Q: What is the target, and where does the binder sit?

A: It is a BolA family transcriptional regulator from Pseudomonadota, possibly a single domain of it. The site spans a helical face, a loop and the edge of a sheet, with which the minibinder's second strand pairs. Every structure here is computed, and every verdict on binding is a prediction from a modelled interface, not a measurement.

Q: The target sequence is: METSETSETSMVTPEDIKSWITEKLPCDYIELDGDGQHFQAVIVSPAFAGKNTIQQHRLVYDALGTRMHAQIHALSMKTYTPEDWAAR

The starting binder is: QIYEYDFELVTENFTMKEVRNITDRIMEKEGFGYEDYRQLISDDKKNKQVHQLLHIETVEGEEVAKRVVKRKKNKFGKGFKVLSIRKNQ

In silico complex, binder last:
Amino acid sequence: METSETSETSMVTPEDIKSWITEKLPCDYIELDGDGQHFQAVIVSPAFAGKNTIQQHRLVYDALGTRMHAQIHALSMKTYTPEDWAAR
Amino acid sequence: QIYEYDFELVTENFTMKEVRNITDRIMEKEGFGYEDYRQLISDDKKNKQVHQLLHIETVEGEEVAKRVVKRKKNKFGKGFKVLSIRKNQ
């Protein structure tokens, strides 16, 4: 079914969220998946260096800004520095 | 009038999926539609903790925030902690 013209129903895609995060947060790697309501991400960013999980979480939340209030229902994520990602 | 609250929460010994699903059920019981709350969830495997930022929009103000915390404490038990609650207006 062709739905491109009627996408005003605001179904958010993984690509949308990935773009929104990478606009504000430098990412060495980002993977995003989801079904329109529940999304999962792996985010690797040098901006996470020296930060604990809560601080990293806040950086992503701030990067999403008002989009988190309007368009994303639930995002689960695993955050890594590039060093931690390489050593996984 | 719409009030906005941000909760910073920690839960021990639950998975990210469990935290998300239990939160969805709590919010449903409090009468929230999906567009009225948001969850950002992160996994700290080293400490066996799940960190959650929960954003809600409500016309009821502080009392619903208190009920949400009470329901979460009841469901998650002694491993549940509130790090902060911030009103965004």

Each trial is compared with the parent sequence, the best design so far. What does R38Q+S42D do?

A: The modelled interface deteriorates sharply. In the parent, both positions lie on the pairing strand: binder R38 rests against target M68, H69 and A70 and hydrogen-bonds to the backbone there, while binder S42 touches target H57 and M77. The variant has no reliable pose, and the two substitutions cannot be judged separately.

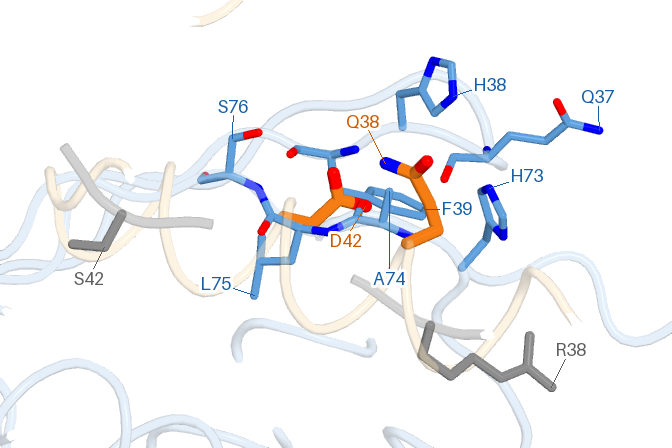
R38Q+S42D on the parent's pose near target H73 to S76, with old side chains gray, new ones orange and target residues blue. Only one of the repeated predictions is pictured each time, with dashes for its possible hydrogen bonds; the discussion ignores those that don't recur across predictions.

Q: What about D24E?

A: It brings a large deterioration. Binder D24, in the first helix, hydrogen-bonds to target H38 and H73. Glutamate keeps the charge and adds one carbon, yet no dependable pose emerges. The contacts do not explain why.

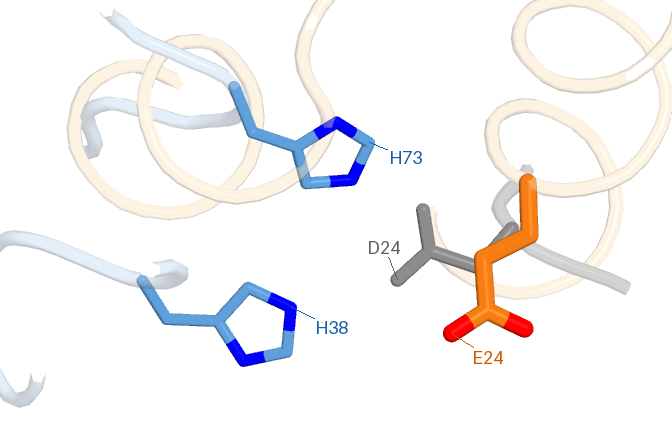
D24E on the parent's pose, with target H38 and H73.

Q: And L40I+S42I?

A: The modelled interface deteriorates. Binder L40 nestles among target H57, Y61, M68, L75 and M77, but isoleucine keeps only Y61 and M68. Binder I42 retains target H57 and loses M77. Branching close to the backbone may fit this surface poorly, though either substitution could be responsible.

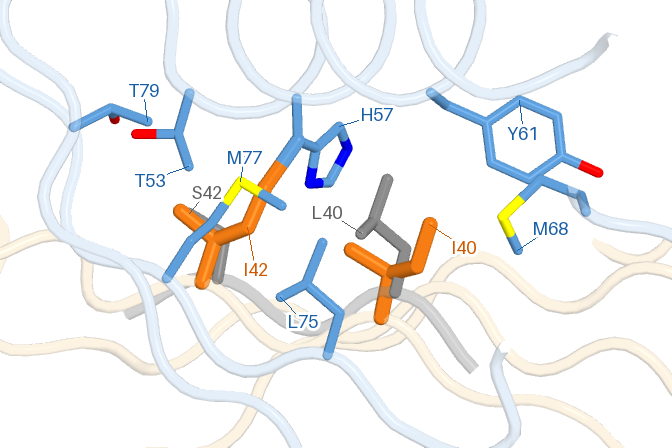
L40I+S42I with target H57, Y61, M68, L75 and M77.

Q: How does I41H fare?

A: The modelled interface gets worse. Binder I41 pairs through its backbone with target L75 and M77. Histidine preserves that pairing and adds hydrogen bonds to target L75 and S76, while binder D6 loses its bond to target Y61. Isoleucine's preference for strands may be worth more than the new polar contacts.

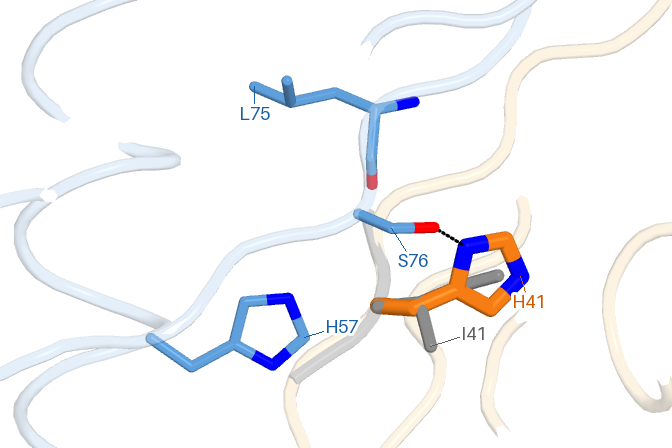
I41H with target H57, L75 and S76.

Q: What happens with L40M?

A: The modelled interface improves, and this becomes the parent sequence. Methionine keeps all of leucine's partners, including the backbone hydrogen bond to target H57, and also reaches target V60. Its longer, flexible side chain probably fills this largely hydrophobic pocket better. The gain comes even though binder D6 loses its bond to target Y61.

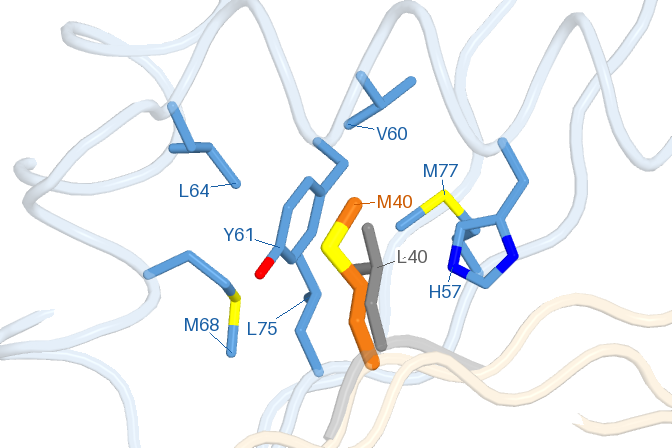
L40M with target H57, V60, Y61, M68, L75 and M77.

Q: What does D24E do on this parent?

A: Here the modelled interface improves, so E24 is carried forward. With M40 present, binder D24 only grazes target H38 and H73, whereas glutamate hydrogen-bonds to both. The extra length plausibly closes the gap. The same substitution fared badly alongside L40, so its value depends on the background.

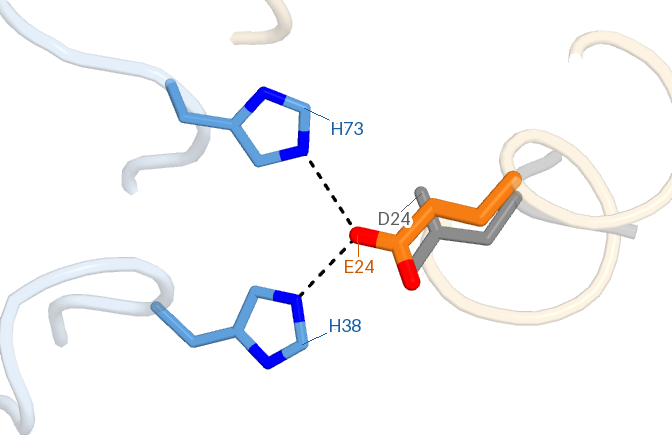
D24E with target H38 and H73.

Q: What comes of D6L+M16I+Q39E?

A: A steep deterioration, with no trustworthy pose. In the parent, binder D6 on the first strand hydrogen-bonds to target Y61, helix residue M16 leans on target S76 and K78, and binder Q39 pairs with the backbone of target H73 and L75. The variant removes a polar group, shortens a packing side chain and puts a charge on the pairing strand, so no single cause stands out.

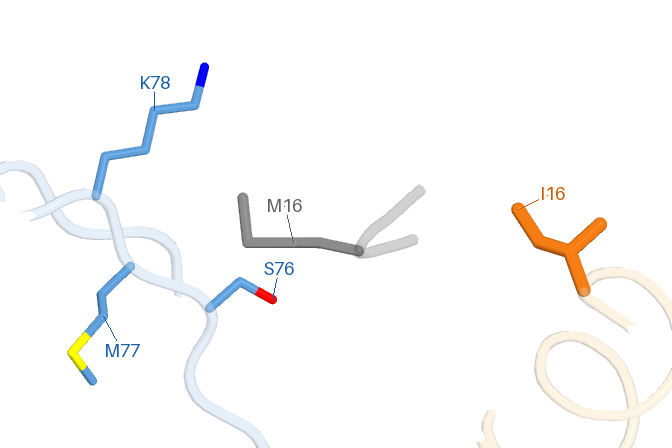
M16I on the parent's pose, with target S76, M77 and K78.

Q: And S42A alone?

A: The modelled interface deteriorates severely. Binder S42 sits against target H57, and with alanine the complex cannot be placed with confidence. Only a hydroxyl is removed, which suggests that a small polar group matters beside this histidine.

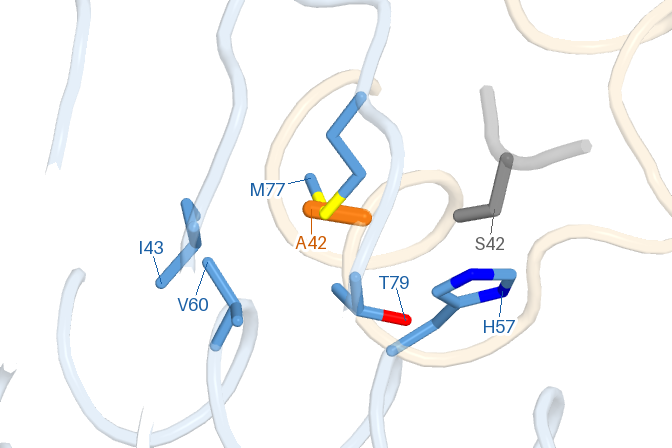
S42A on the parent's pose, with target H57, V60 and M77.

Q: What about V19F+D36K+Q39M?

A: The modelled interface holds roughly level, and the parent stays. Binder positions 19, in the helix, and 36, in a loop, make no lasting target contact before or after. Binder M39, like glutamine, pairs with target H73 and L75 and touches A74. That pairing uses backbone atoms, which may explain the tolerance.

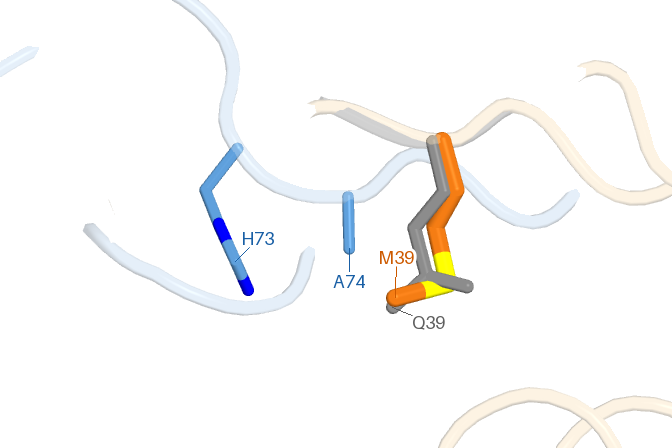
Q39M with target H73 and A74.

Q: How does R38S+H51V turn out?

A: The modelled interface improves, and both substitutions enter the parent sequence. Binder S38 gives up arginine's hydrogen bonds to the backbone of target H69 and A70, forms one to that of M68, and touches H73. On the third strand, binder V51 meets target I54 and H57 as histidine did. Valine may suit the nonpolar I54, but this trial cannot divide the credit.

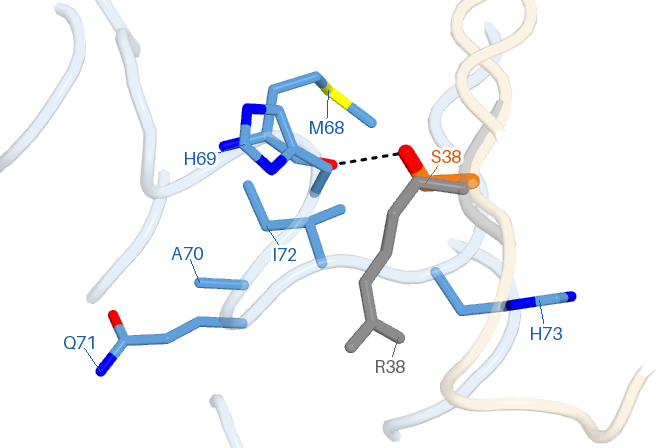
R38S with target M68, H69, A70 and H73.

Q: What follows from S38P+I41Y+V51Y?

A: The modelled interface deteriorates heavily. Proline has no hydrogen to donate, and binder position 38 loses its bond to target M68 and its contact with H73. Binder Y41 stays paired and touches target S76, while binder Y51 trades target H57 for T53. Binder Y37 and D43 lose backbone bonds to target H73 and M77, so the combination seems to fray both ends of the strand.

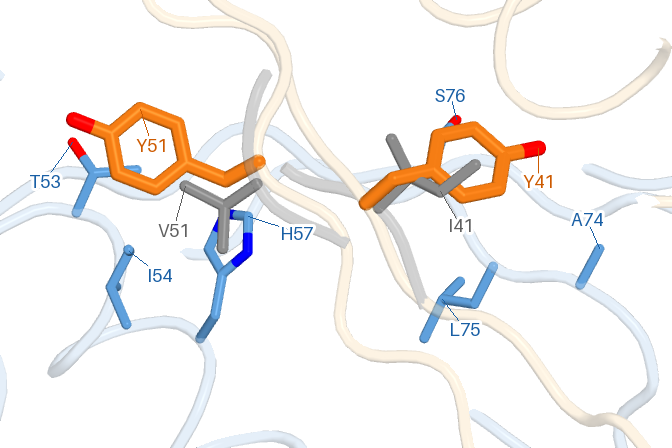
I41Y and V51Y with target T53, I54, H57 and S76.

Q: And S38R?

A: It causes a major deterioration. Binder S38's bond to target M68 goes, and no credible pose remains. Arginine was accommodated in earlier parents, which had H51, so V51 evidently gives no benefit without a suitable background. The contacts do not reveal how the two positions are linked.

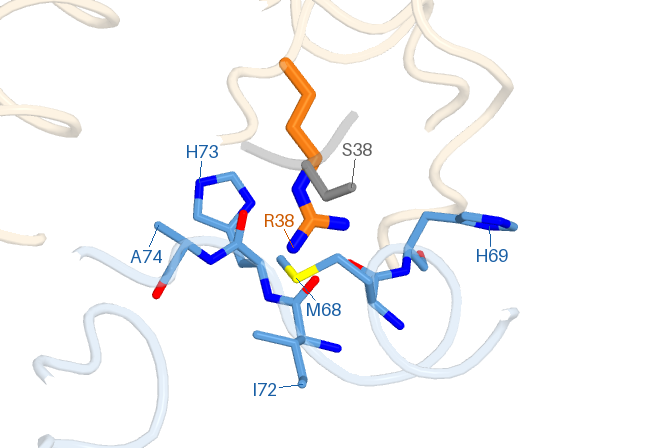
S38R on the parent's pose, with target M68, H69, I72 and H73.

Q: What about S38R+S42A?

A: The modelled interface deteriorates greatly, and the pose is again uncertain. Besides binder S38's bond to target M68, this removes the hydroxyl of binder S42, which in this parent hydrogen-bonds to target H57. Each substitution has already done badly alone, and neither rescues the other.

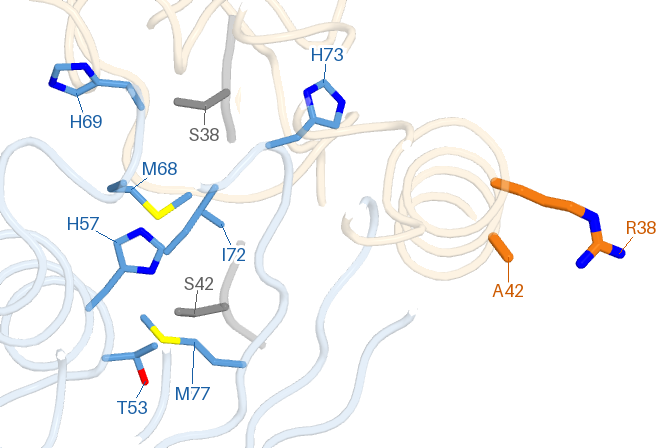
S38R+S42A on the parent's pose, with target H57, M68, H69 and M77.

Q: What does R20G+Q49E+L83I do?

A: The modelled interface deteriorates. Binder R20 reaches from the helix to hydrogen-bond with target H38 and lie against A74; glycine does neither and tends to destabilize helices. Binder positions 49 and 83 only brush target I54 in the parent. Binder D43 gains a salt bridge to target K78 but loses its backbone pairing with M77. R20G is the likeliest cause, though it is not isolated.

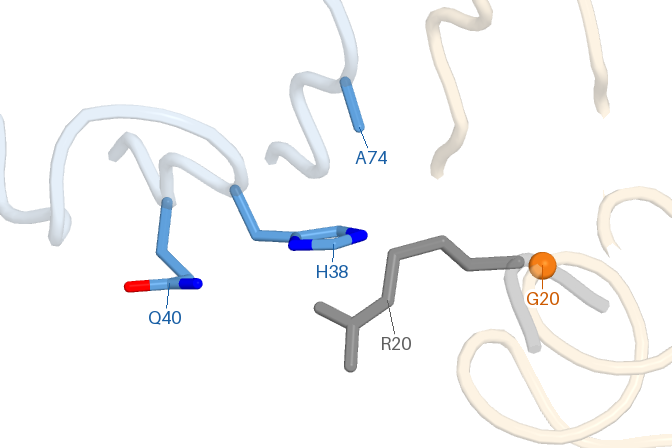
R20G with target H38, Q40 and A74.

Q: And I41P?

A: The deterioration is large. Binder I41's backbone bonds to target L75 and M77 vanish, and proline touches target T53 instead. Binder D43 also comes unpaired from target M77. Lacking a backbone NH, proline probably breaks the sheet shared by the two proteins.

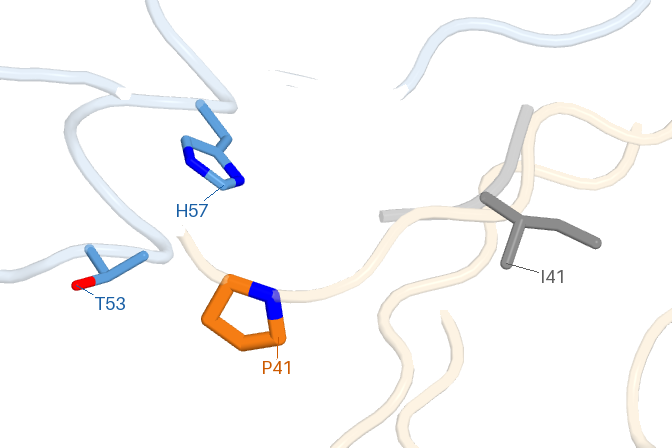
I41P with target T53 and H57, the old binder laid onto the new pose.

Q: How does F7I+Y37F+S38R fare?

A: The modelled interface improves, making this the parent sequence. Binder R38 now runs along target M68, H69, A70, I72 and H73, hydrogen-bonding to the backbone of H69, A70 and I72. Binder F37 keeps tyrosine's contacts with target H73, and position 7 on the first strand has no steady target contact either way. Since S38R alone did badly, F7I, Y37F or both make the difference, perhaps by adjusting the binder's own packing.

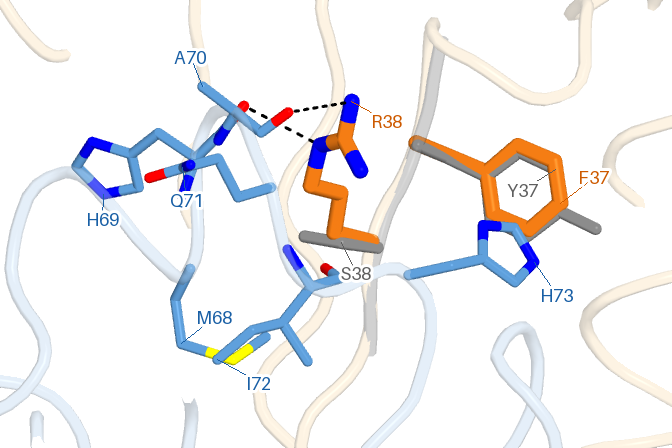
S38R and Y37F with target M68, H69, A70, I72 and H73.

Q: What happens with D44E?

A: The modelled interface deteriorates sharply. Binder D44, at the end of the pairing strand, touches and hydrogen-bonds to target T53. Glutamate yields no dependable pose. Its extra carbon may overshoot a partner that aspartate already reaches.

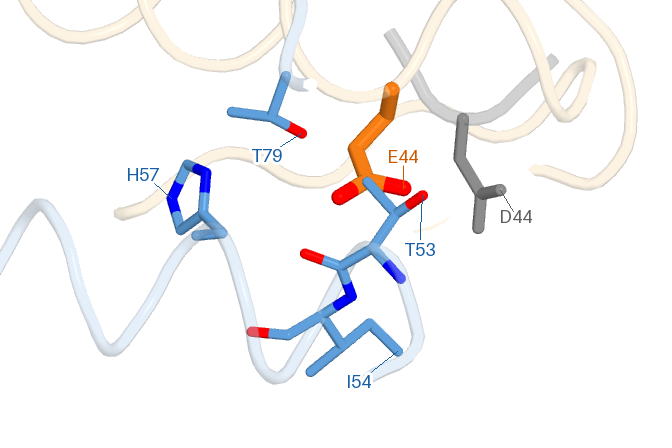
D44E on the parent's pose, with target T53, I54 and H57.

Q: And M40L?

A: The modelled interface suffers a large deterioration, leaving the pose unresolved. Binder M40 fits among target H57, V60, Y61, M68 and M77, and leucine did not reach V60 earlier. This is consistent with methionine filling the pocket better, and it recalls the poor showing of L40 together with E24.

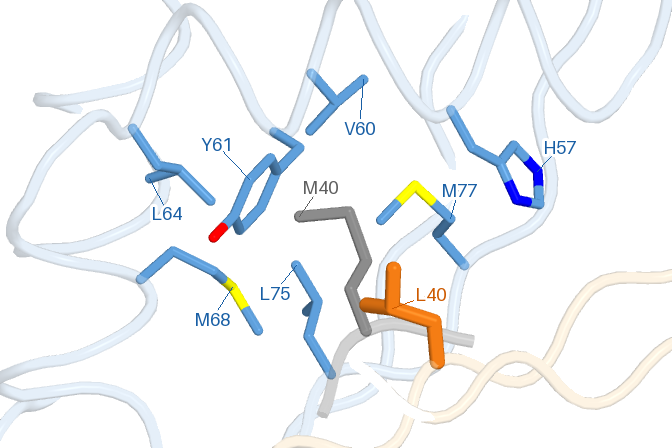
M40L on the parent's pose, with target H57, V60, Y61 and M68.

Q: Which design is best overall?

A: The one carrying F7I+D24E+Y37F+L40M+H51V, with position 38 back at arginine. Its modelled interface is confidently predicted and greatly improves on the start.

Its sequence is: QIYEYDIELVTENFTMKEVRNITERIMEKEGFGYEDFRQMISDDKKNKQVVQLLHIETVEGEEVAKRVVKRKKNKFGKGFKVLSIRKNQ

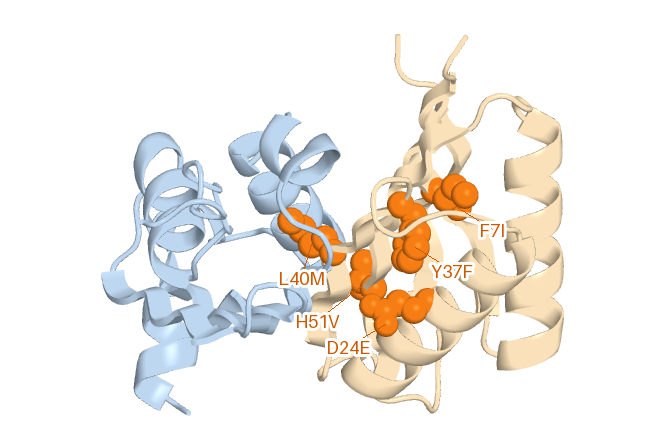
The final complex, with the target pale blue, the binder pale orange and side chains that differ from the start as orange spheres.

Q: What does this target want from a binder?

A: The predictions favor an unbroken strand, binder residues 37 to 44, paired with target H73, L75 and M77. Along it, they prefer methionine at 40 for the pocket by target V60 and Y61, isoleucine at 41, a small hydroxyl at 42 beside target H57, and a short acid at 44 for target T53. Position 39 appears more forgiving.

On the binder's helix, they favor arginine at 20 for target H38 and, provided M40 is present, glutamate at 24 for target H38 and H73. At binder position 38, either serine or arginine can hold the target's backbone around M68 to I72, but alongside V51, arginine is favored only in the design with I7 and F37.

They disfavor proline in the pairing strand, histidine at 41, alanine at 42, glutamate at 44 and a return to leucine at 40. Even a conservative substitution can reverse its predicted effect on a different parent, so each needs judging in context.